The target is a MazG nucleotide pyrophosphohydrolase domain-containing protein from Muribaculaceae.

Target sequence: MENKDKPLSTEIPQMSDKEFEDTIRLAIKTYGKEAQTQMLFEEMSELQNALCKLARNRGTADQVCEEIADVMIMCLQMAHIYGTKRIEQWANRKMIRLKDRLNHDSQTKA

Starting minibinder: SEAQDLFMDMLKPMLSPEELKKVDKYFDDLAKNLEKRMRAEGIDPNKPAGKKMQEDFGMLLVYLFMFAIYILNRRQQRQQQQ

The predicted pose of the binder on its target:
Amino acid sequence: MENKDKPLSTEIPQMSDKEFEDTIRLAIKTYGKEAQTQMLFEEMSELQNALCKLARNRGTADQVCEEIADVMIMCLQMAHIYGTKRIEQWANRKMIRLKDRLNHDSQTKA
Amino acid sequence: SEAQDLFMDMLKPMLSPEELKKVDKYFDDLAKNLEKRMRAEGIDPNKPAGKKMQEDFGMLLVYLFMFAIYILNRRQQRQQQQ
């Protein structure tokens, strides 16, 4: 159950970039691509539930933050599985498209 | 929705046609599950507040995925420093 009486440490544990990458790889190796993809959608469903409860004052923002962290961890695994180079290419395309849209909006404003 | 379209545009070059079909199904199931969860909490998904909540959740998922990708890319670039 929850551990509500613990004092927080004065230092937040930090993970090195190498340890971060190694942990992602180990999780994917341990459970497999397909299981981790499905787990992403399970965590998204839990985030949905937490948001619905918060909207009805039956949950907390901290509970939503916890589910957000779970979803983020699974998204990191998906990015590793499907490739970060393709993500960079997409990020560049989206940023170029955004720049062009902003330029168009500026020109049509006059 | 615009959020769903943005997310699928981002994933399309990263996934095979078979994988895209599975992901599309997963998103459909998420949308249905959100409506079920909203109704269980007494939130009408067809009223303006419920429709906004559905749209906001979709955009939240897109932003979380994009941010996770950004974080992973930043950390990998630091590891590759010579």
């Amino acid at each position: 159950m929850e551990n509500k009486d613990k004092p927080l440490s004065t230092e937040i544990p930090q993970m090195s970039d190498k340890e971060f990458e190694d942990t992602i790889r180990l999780a994917i190796k341990t459970y497999g691509k397909e299981a981790q993809t499905q787990m992403l959608f399970e965590e998204m469903s839990e985030l949905q539930n937490a948001l619905c409860k918060l909207a009805r004052n039956r949950g907390t923002a901290d509970q939503v933050c916890e589910e957000i962290a779970d979803v983020m961890i699974m998204c990191l695994q998906m990015a590793h599985i499907y490739g970060t180079k393709r993500i960079e290419q997409w990020a560049n395309r989206k940023m170029i498209r955004l720049k062009d849209r902003l330029n168009h909006d500026s020109q049509t404003k006059a | 929705s615009e959020a769903q379209d943005l997310f699928m545009d981002m994933l399309k070059p990263m996934l095979s046609p078979e994988e895209l079909k599975k992901v599309d199904k997963y998103f459909d199931d998420l949308a249905k599950n959100l409506e079920k969860r909203m109704r269980a909490e007494g939130i009408d998904p067809n009223k303006p507040a419920g429709k906004k909540m559905q749209e906001d959740f979709g955009m939240l998922l897109v932003y979380l995925f994009m941010f996770a990708i950004y974080i992973l890319n930043r950390r990998q670039q630091r590891q590759q420093q010579q």

All structures and outcomes here are model predictions, and none has been checked by experiment.

With the starting design as the reference, what do the binder substitutions Arg37→Asn/Ile69→Val do?

Prediction: The candidate scores far above the reference and replaces it. In helix 2, Asn37 keeps arginine's contacts with the target's Asn49 and Cys52. In helix 3, Val69 meets the target's Thr84 and Glu88 as well as the original Ile87, and elsewhere the binder gains contacts with target Trp90 and Lys94. Shorter side chains may let the helices settle better, but neither substitution can be credited alone.

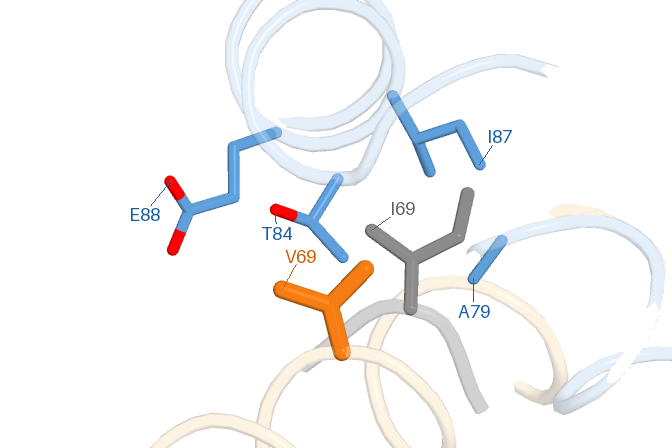
Ile69→Val beside Thr84, Ile87 and Glu88, with the old side chain gray, the new one orange and target residues blue. Here and below, any dashes link polar atoms that lie close in one sampled model; a bond that most other predictions lack is treated as absent in the text.

What follows from Tyr26→Arg in helix 2?

Prediction: The modelled interaction gets weaker, so tyrosine stays. Arginine still reaches the target's Gln38 and Phe41, but a flexible, charged chain probably suits Phe41 less than an aromatic ring does.

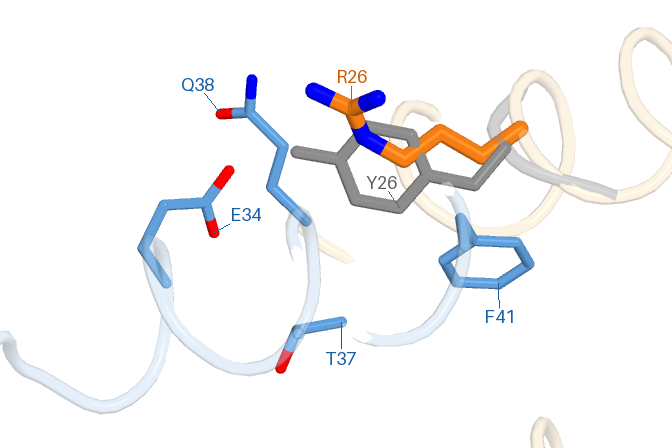
Tyr26→Arg with the target's Gln38 and Phe41.

How does Leu60→Ile/Tyr63→Lys fare in helix 3?

Prediction: It scores below the reference. Residue 60 shifts from the target's Leu47 to Leu51, while Lys63 gives up tyrosine's contact with target Met95 and finds no lasting partner. Losing that nonpolar contact is a plausible cost, though either substitution could be responsible.

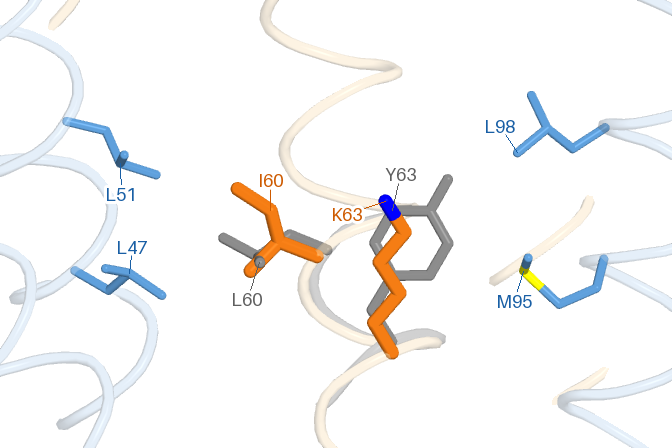
Leu60→Ile/Tyr63→Lys near the target's Leu47, Leu51 and Met95.

What about Met53→Asp/Phe57→His, earlier in the same helix?

Prediction: The pair is predicted to be severely damaging. Met53 lay against the target's Leu51 and Cys52, and Phe57 against its Met44, Leu47, Gln48 and Leu51. Aspartate holds no stable contact and histidine keeps only Leu51, suggesting that this largely hydrophobic patch needs nonpolar cover.

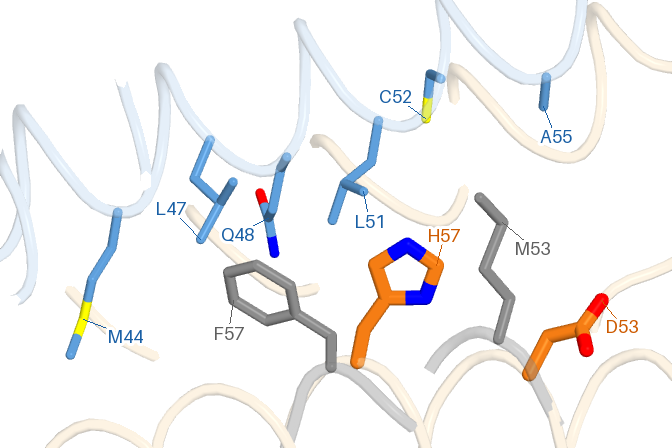
Met53→Asp/Phe57→His with the target's Met44, Leu47, Gln48, Leu51 and Cys52.

Where does Glu19→Gln/Tyr26→Glu leave helix 2?

Prediction: The modelled interaction gets much weaker. Neutral Gln19 cannot keep the salt bridge to the target's Lys33. Glu26 loses target Gln38 and sets a carboxylate beside Phe41, from which the binder's Val23 and Leu30 also withdraw. Both substitutions could contribute.

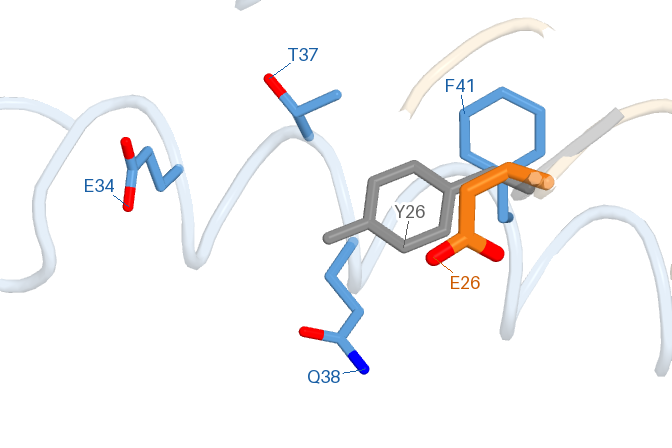
Tyr26→Glu among the target's Glu34, Gln38 and Phe41.

What is the effect of Asn33→Gln, which adds a methylene group in helix 2?

Prediction: It is predicted to destabilize the complex greatly. Asn33 forms hydrogen bonds with the target's Ser45, including its backbone, and Gln48, whereas glutamine only grazes them. Hydrogen bonds depend on distance and angle, so the longer chain probably puts the same amide out of position.

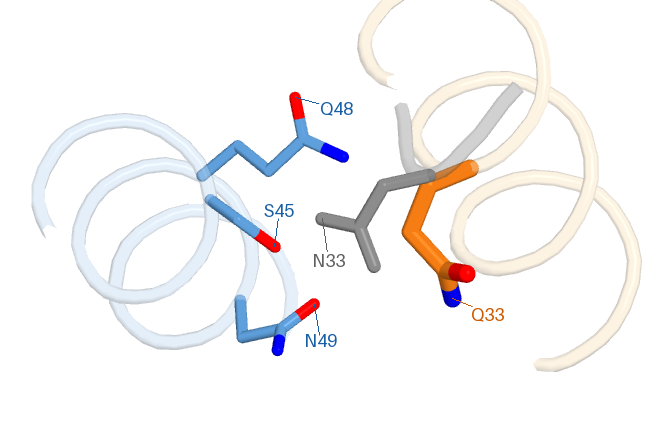
Asn33→Gln facing the target's Ser45, Gln48 and Asn49.

How does Gln4→Arg in helix 1 compare?

Prediction: This candidate scores above the reference and takes its place, carrying Arg4 forward with Asn37 and Val69. Neither glutamine nor arginine holds a lasting contact with the target, and the binder's Leu15 loses its contact with target Tyr82. The contacts do not explain the gain.

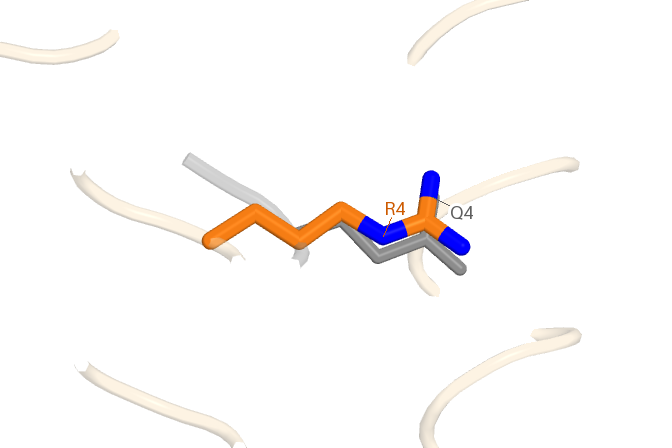
Gln4→Arg, with no target residue near enough to be drawn.

What happens with Leu72→Val in helix 3?

Prediction: The modelled interaction gets weaker, and leucine is retained. Leu72 touches the target's Leu76, Ala79 and Thr84; valine keeps Thr84 and picks up His80, but loses the nonpolar partners. Its shorter reach and lower helix propensity may both matter.

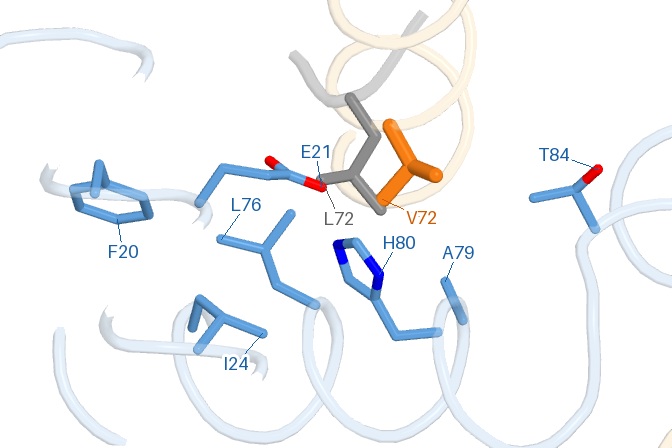
Leu72→Val near the target's Leu76, Ala79, His80 and Thr84.

What do Met14→Ile/Glu41→Tyr do to helices 1 and 2?

Prediction: Together they score far below the reference. Ile14 keeps the target's Tyr82 but loses Arg86. Tyr41 retains the backbone hydrogen bond to target Arg56, yet cannot form glutamate's salt bridge with Arg58. An acid seems well suited to this basic patch, although the pairing leaves its share uncertain.

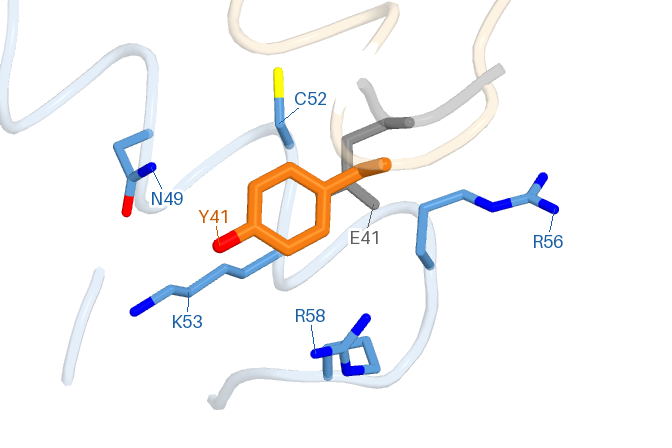
Glu41→Tyr beside the target's Lys53, Arg56 and Arg58.

How does Tyr26→Arg behave now that the reference carries Arg4?

Prediction: It is again predicted to be damaging. The target's Gln38 and Phe41 remain in contact, while helix 1 of the binder exchanges some partners. The repeated result suggests that merely reaching these residues does not replace the ring.

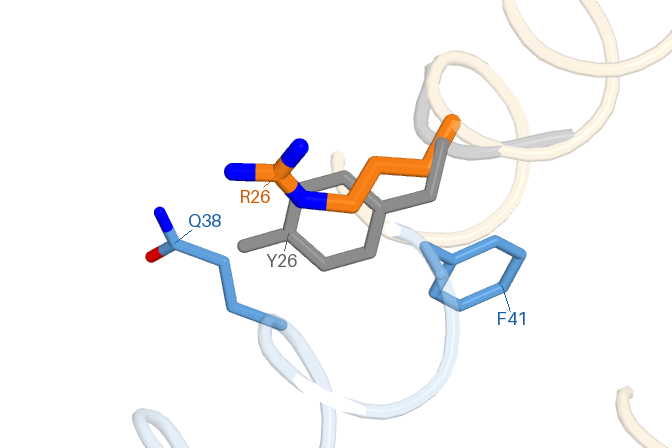
Tyr26→Arg in the Arg4 design, with the target's Gln38 and Phe41.

What comes of Ala68→Asp in helix 3?

Prediction: The candidate scores below the reference. Alanine sits against the target's Cys75 and Leu76, and aspartate adds Met72. These neighbors offer no countercharge, so the cost of stripping water from a carboxylate probably outweighs the added contact.

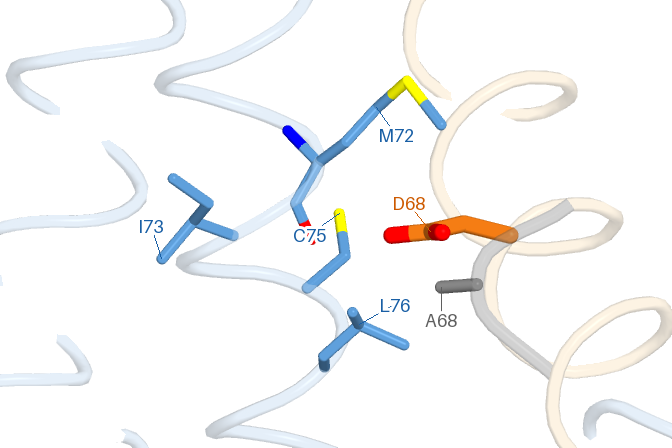
Ala68→Asp against the target's Met72, Cys75 and Leu76.

How does Asn37→Val/Phe57→Ser turn out?

Prediction: It is predicted to destabilize the complex severely. Val37 stays beside the target's Asn49 and Cys52 but cannot make asparagine's hydrogen bond to Asn49. Ser57 loses target Met44 and Leu47 and only brushes Gln48 and Leu51. As with histidine, the result points to a need for a large hydrophobic residue at 57, though neither candidate isolates that position.

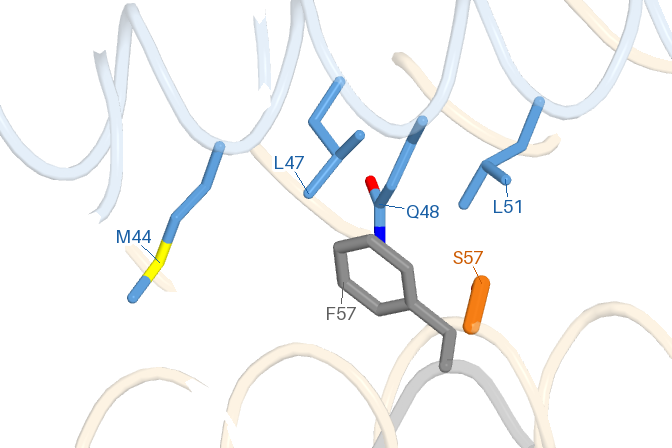
Phe57→Ser opposite the target's Met44, Leu47, Gln48 and Leu51.

What does Asn33→Phe do in helix 2?

Prediction: The modelled interaction gets far weaker. In this reference, Asn33 hydrogen-bonds to the target's Ser45, Gln48 and Asn49; phenylalanine simply rests against Ser45. Taken with the glutamine result, this suggests that the site needs both polar groups and the proper length.

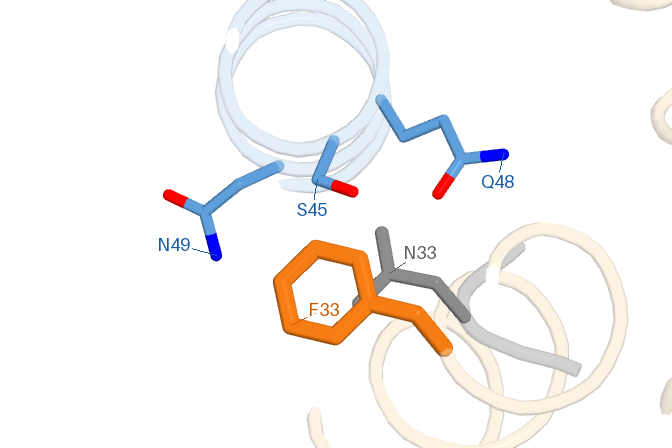
Asn33→Phe with the target's Ser45, Gln48 and Asn49.

And Tyr26→Ala, which leaves just a methyl group?

Prediction: It scores below the reference. Alanine still touches the target's Phe41 but no longer reaches Gln38. Alanine favors helices and carries no charge, so missing ring surface is the likely cost, an explanation that also fits arginine and glutamate here.

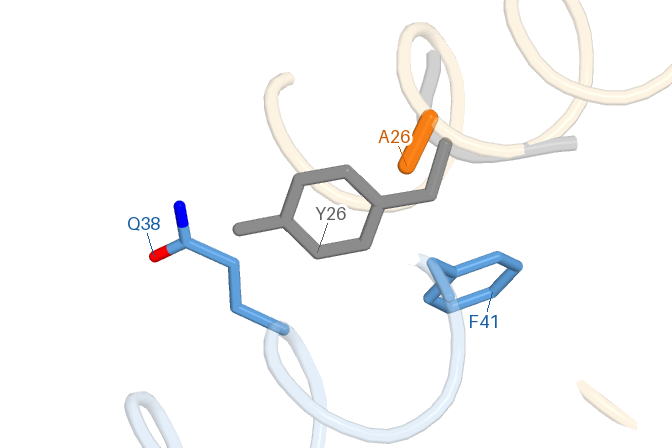
Tyr26→Ala near the target's Gln38 and Phe41.

What is the result of Leu30→Phe, a helical turn further along?

Prediction: This candidate scores far below the reference, and the model cannot place it reliably on the target. Leu30 nestles among the target's Phe41, Met44, Ser45 and Gln48, with a backbone hydrogen bond to Gln48. A rigid ring may be too bulky for that space, but the new contacts are unknown.

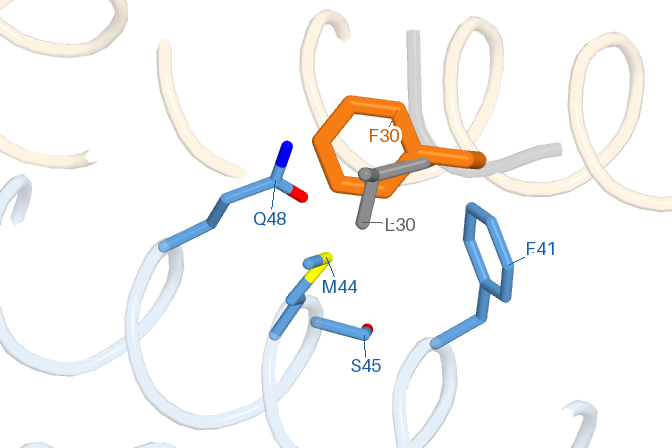
Leu30→Phe laid onto the earlier design's pose, with the target's Phe41, Met44, Ser45 and Gln48.

What does Glu2→Pro do at the start of helix 1?

Prediction: It is predicted to be highly damaging. Glu2 forms salt bridges with the target's Lys94 and Arg97, while proline has no persistent partner. The binder's Ala3 also loses its backbone hydrogen bond to target Trp90. Proline often fits the start of a helix, so the lost charge pairing is the likelier cause.

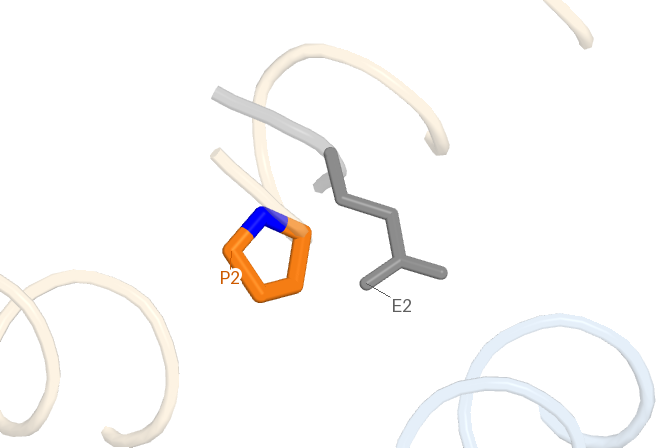
Glu2→Pro, with the old binder laid onto the new pose and no target residue near enough to be drawn.

How does Leu34→Pro fare within helix 2?

Prediction: The candidate scores far below the reference, with no trustworthy arrangement of the complex. Leu34 lies against the target's Gln48 and hydrogen-bonds to it through the backbone. Proline lacks a backbone amide hydrogen and may distort the helix that also carries the binder's Leu30 and Asn33.

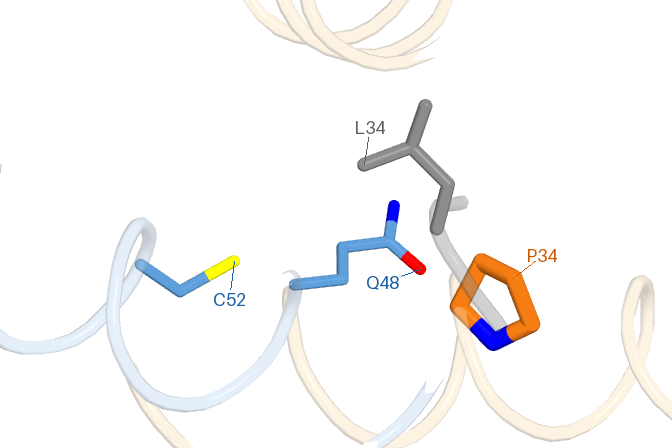
Leu34→Pro near the target's Gln48 and Cys52.

What about Leu34→Lys at the same position?

Prediction: The modelled interaction gets weaker, though less so than with proline. Lysine still touches the target's Gln48, but the backbone hydrogen bond disappears. It probably preserves the helix while seating it less well than leucine does.

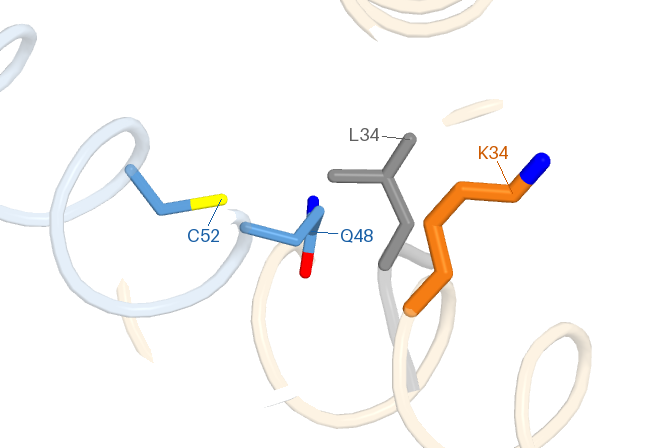
Leu34→Lys with the target's Gln48 and Cys52.

What follows from Leu6→Trp in helix 1?

Prediction: It is predicted to destabilize the complex, and the reference stands. Leucine lies against the target's Arg93 and Arg97, whereas tryptophan meets Ala91 and Lys94. The large ring may displace the helix, although the accompanying loss of binder Ala3's contacts also occurs with unrelated substitutions.

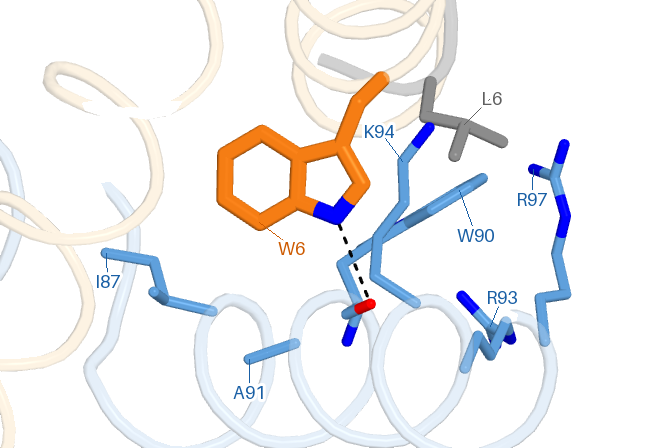
Leu6→Trp among the target's Ala91, Arg93, Lys94 and Arg97.

The best design overall carries Gln4→Arg/Arg37→Asn/Ile69→Val. It scores far above the starting design, and its interface is predicted with confidence.

Final sequence: SEARDLFMDMLKPMLSPEELKKVDKYFDDLAKNLEKNMRAEGIDPNKPAGKKMQEDFGMLLVYLFMFAVYILNRRQQRQQQQ

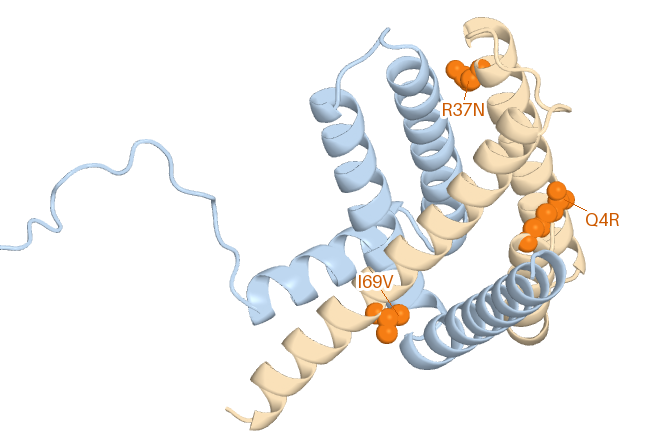
The final complex, with the target pale blue, the binder pale orange and side chains that differ from the start as orange spheres.

For this target, the predictions favor a fitted hydrophobic surface. On the binder, that means an aromatic Tyr26 against target Phe41, leucines at 30 and 34 beside target Gln48, and a small Ala68 and longer Leu72 around target Leu76. Leu6 is preferred to tryptophan. Paired substitutions also support Phe57 over the target's Met44, Leu47 and Leu51, with Met53 and Tyr63 as further nonpolar contacts.

Polar groups are favored where they have well-placed partners: binder Asn33 at the target's Ser45, Gln48 and Asn49, Glu2 at its Lys94 and Arg97 and, less certainly, Glu41 at its Arg58. The binder's Asn37 and Val69 are supported as a pair, and Arg4 helps without an evident contact. The predictions argue against charges on hydrophobic patches, extra bulk at 30 or 33, proline within helix 2 and removal of the salt-bridging glutamates.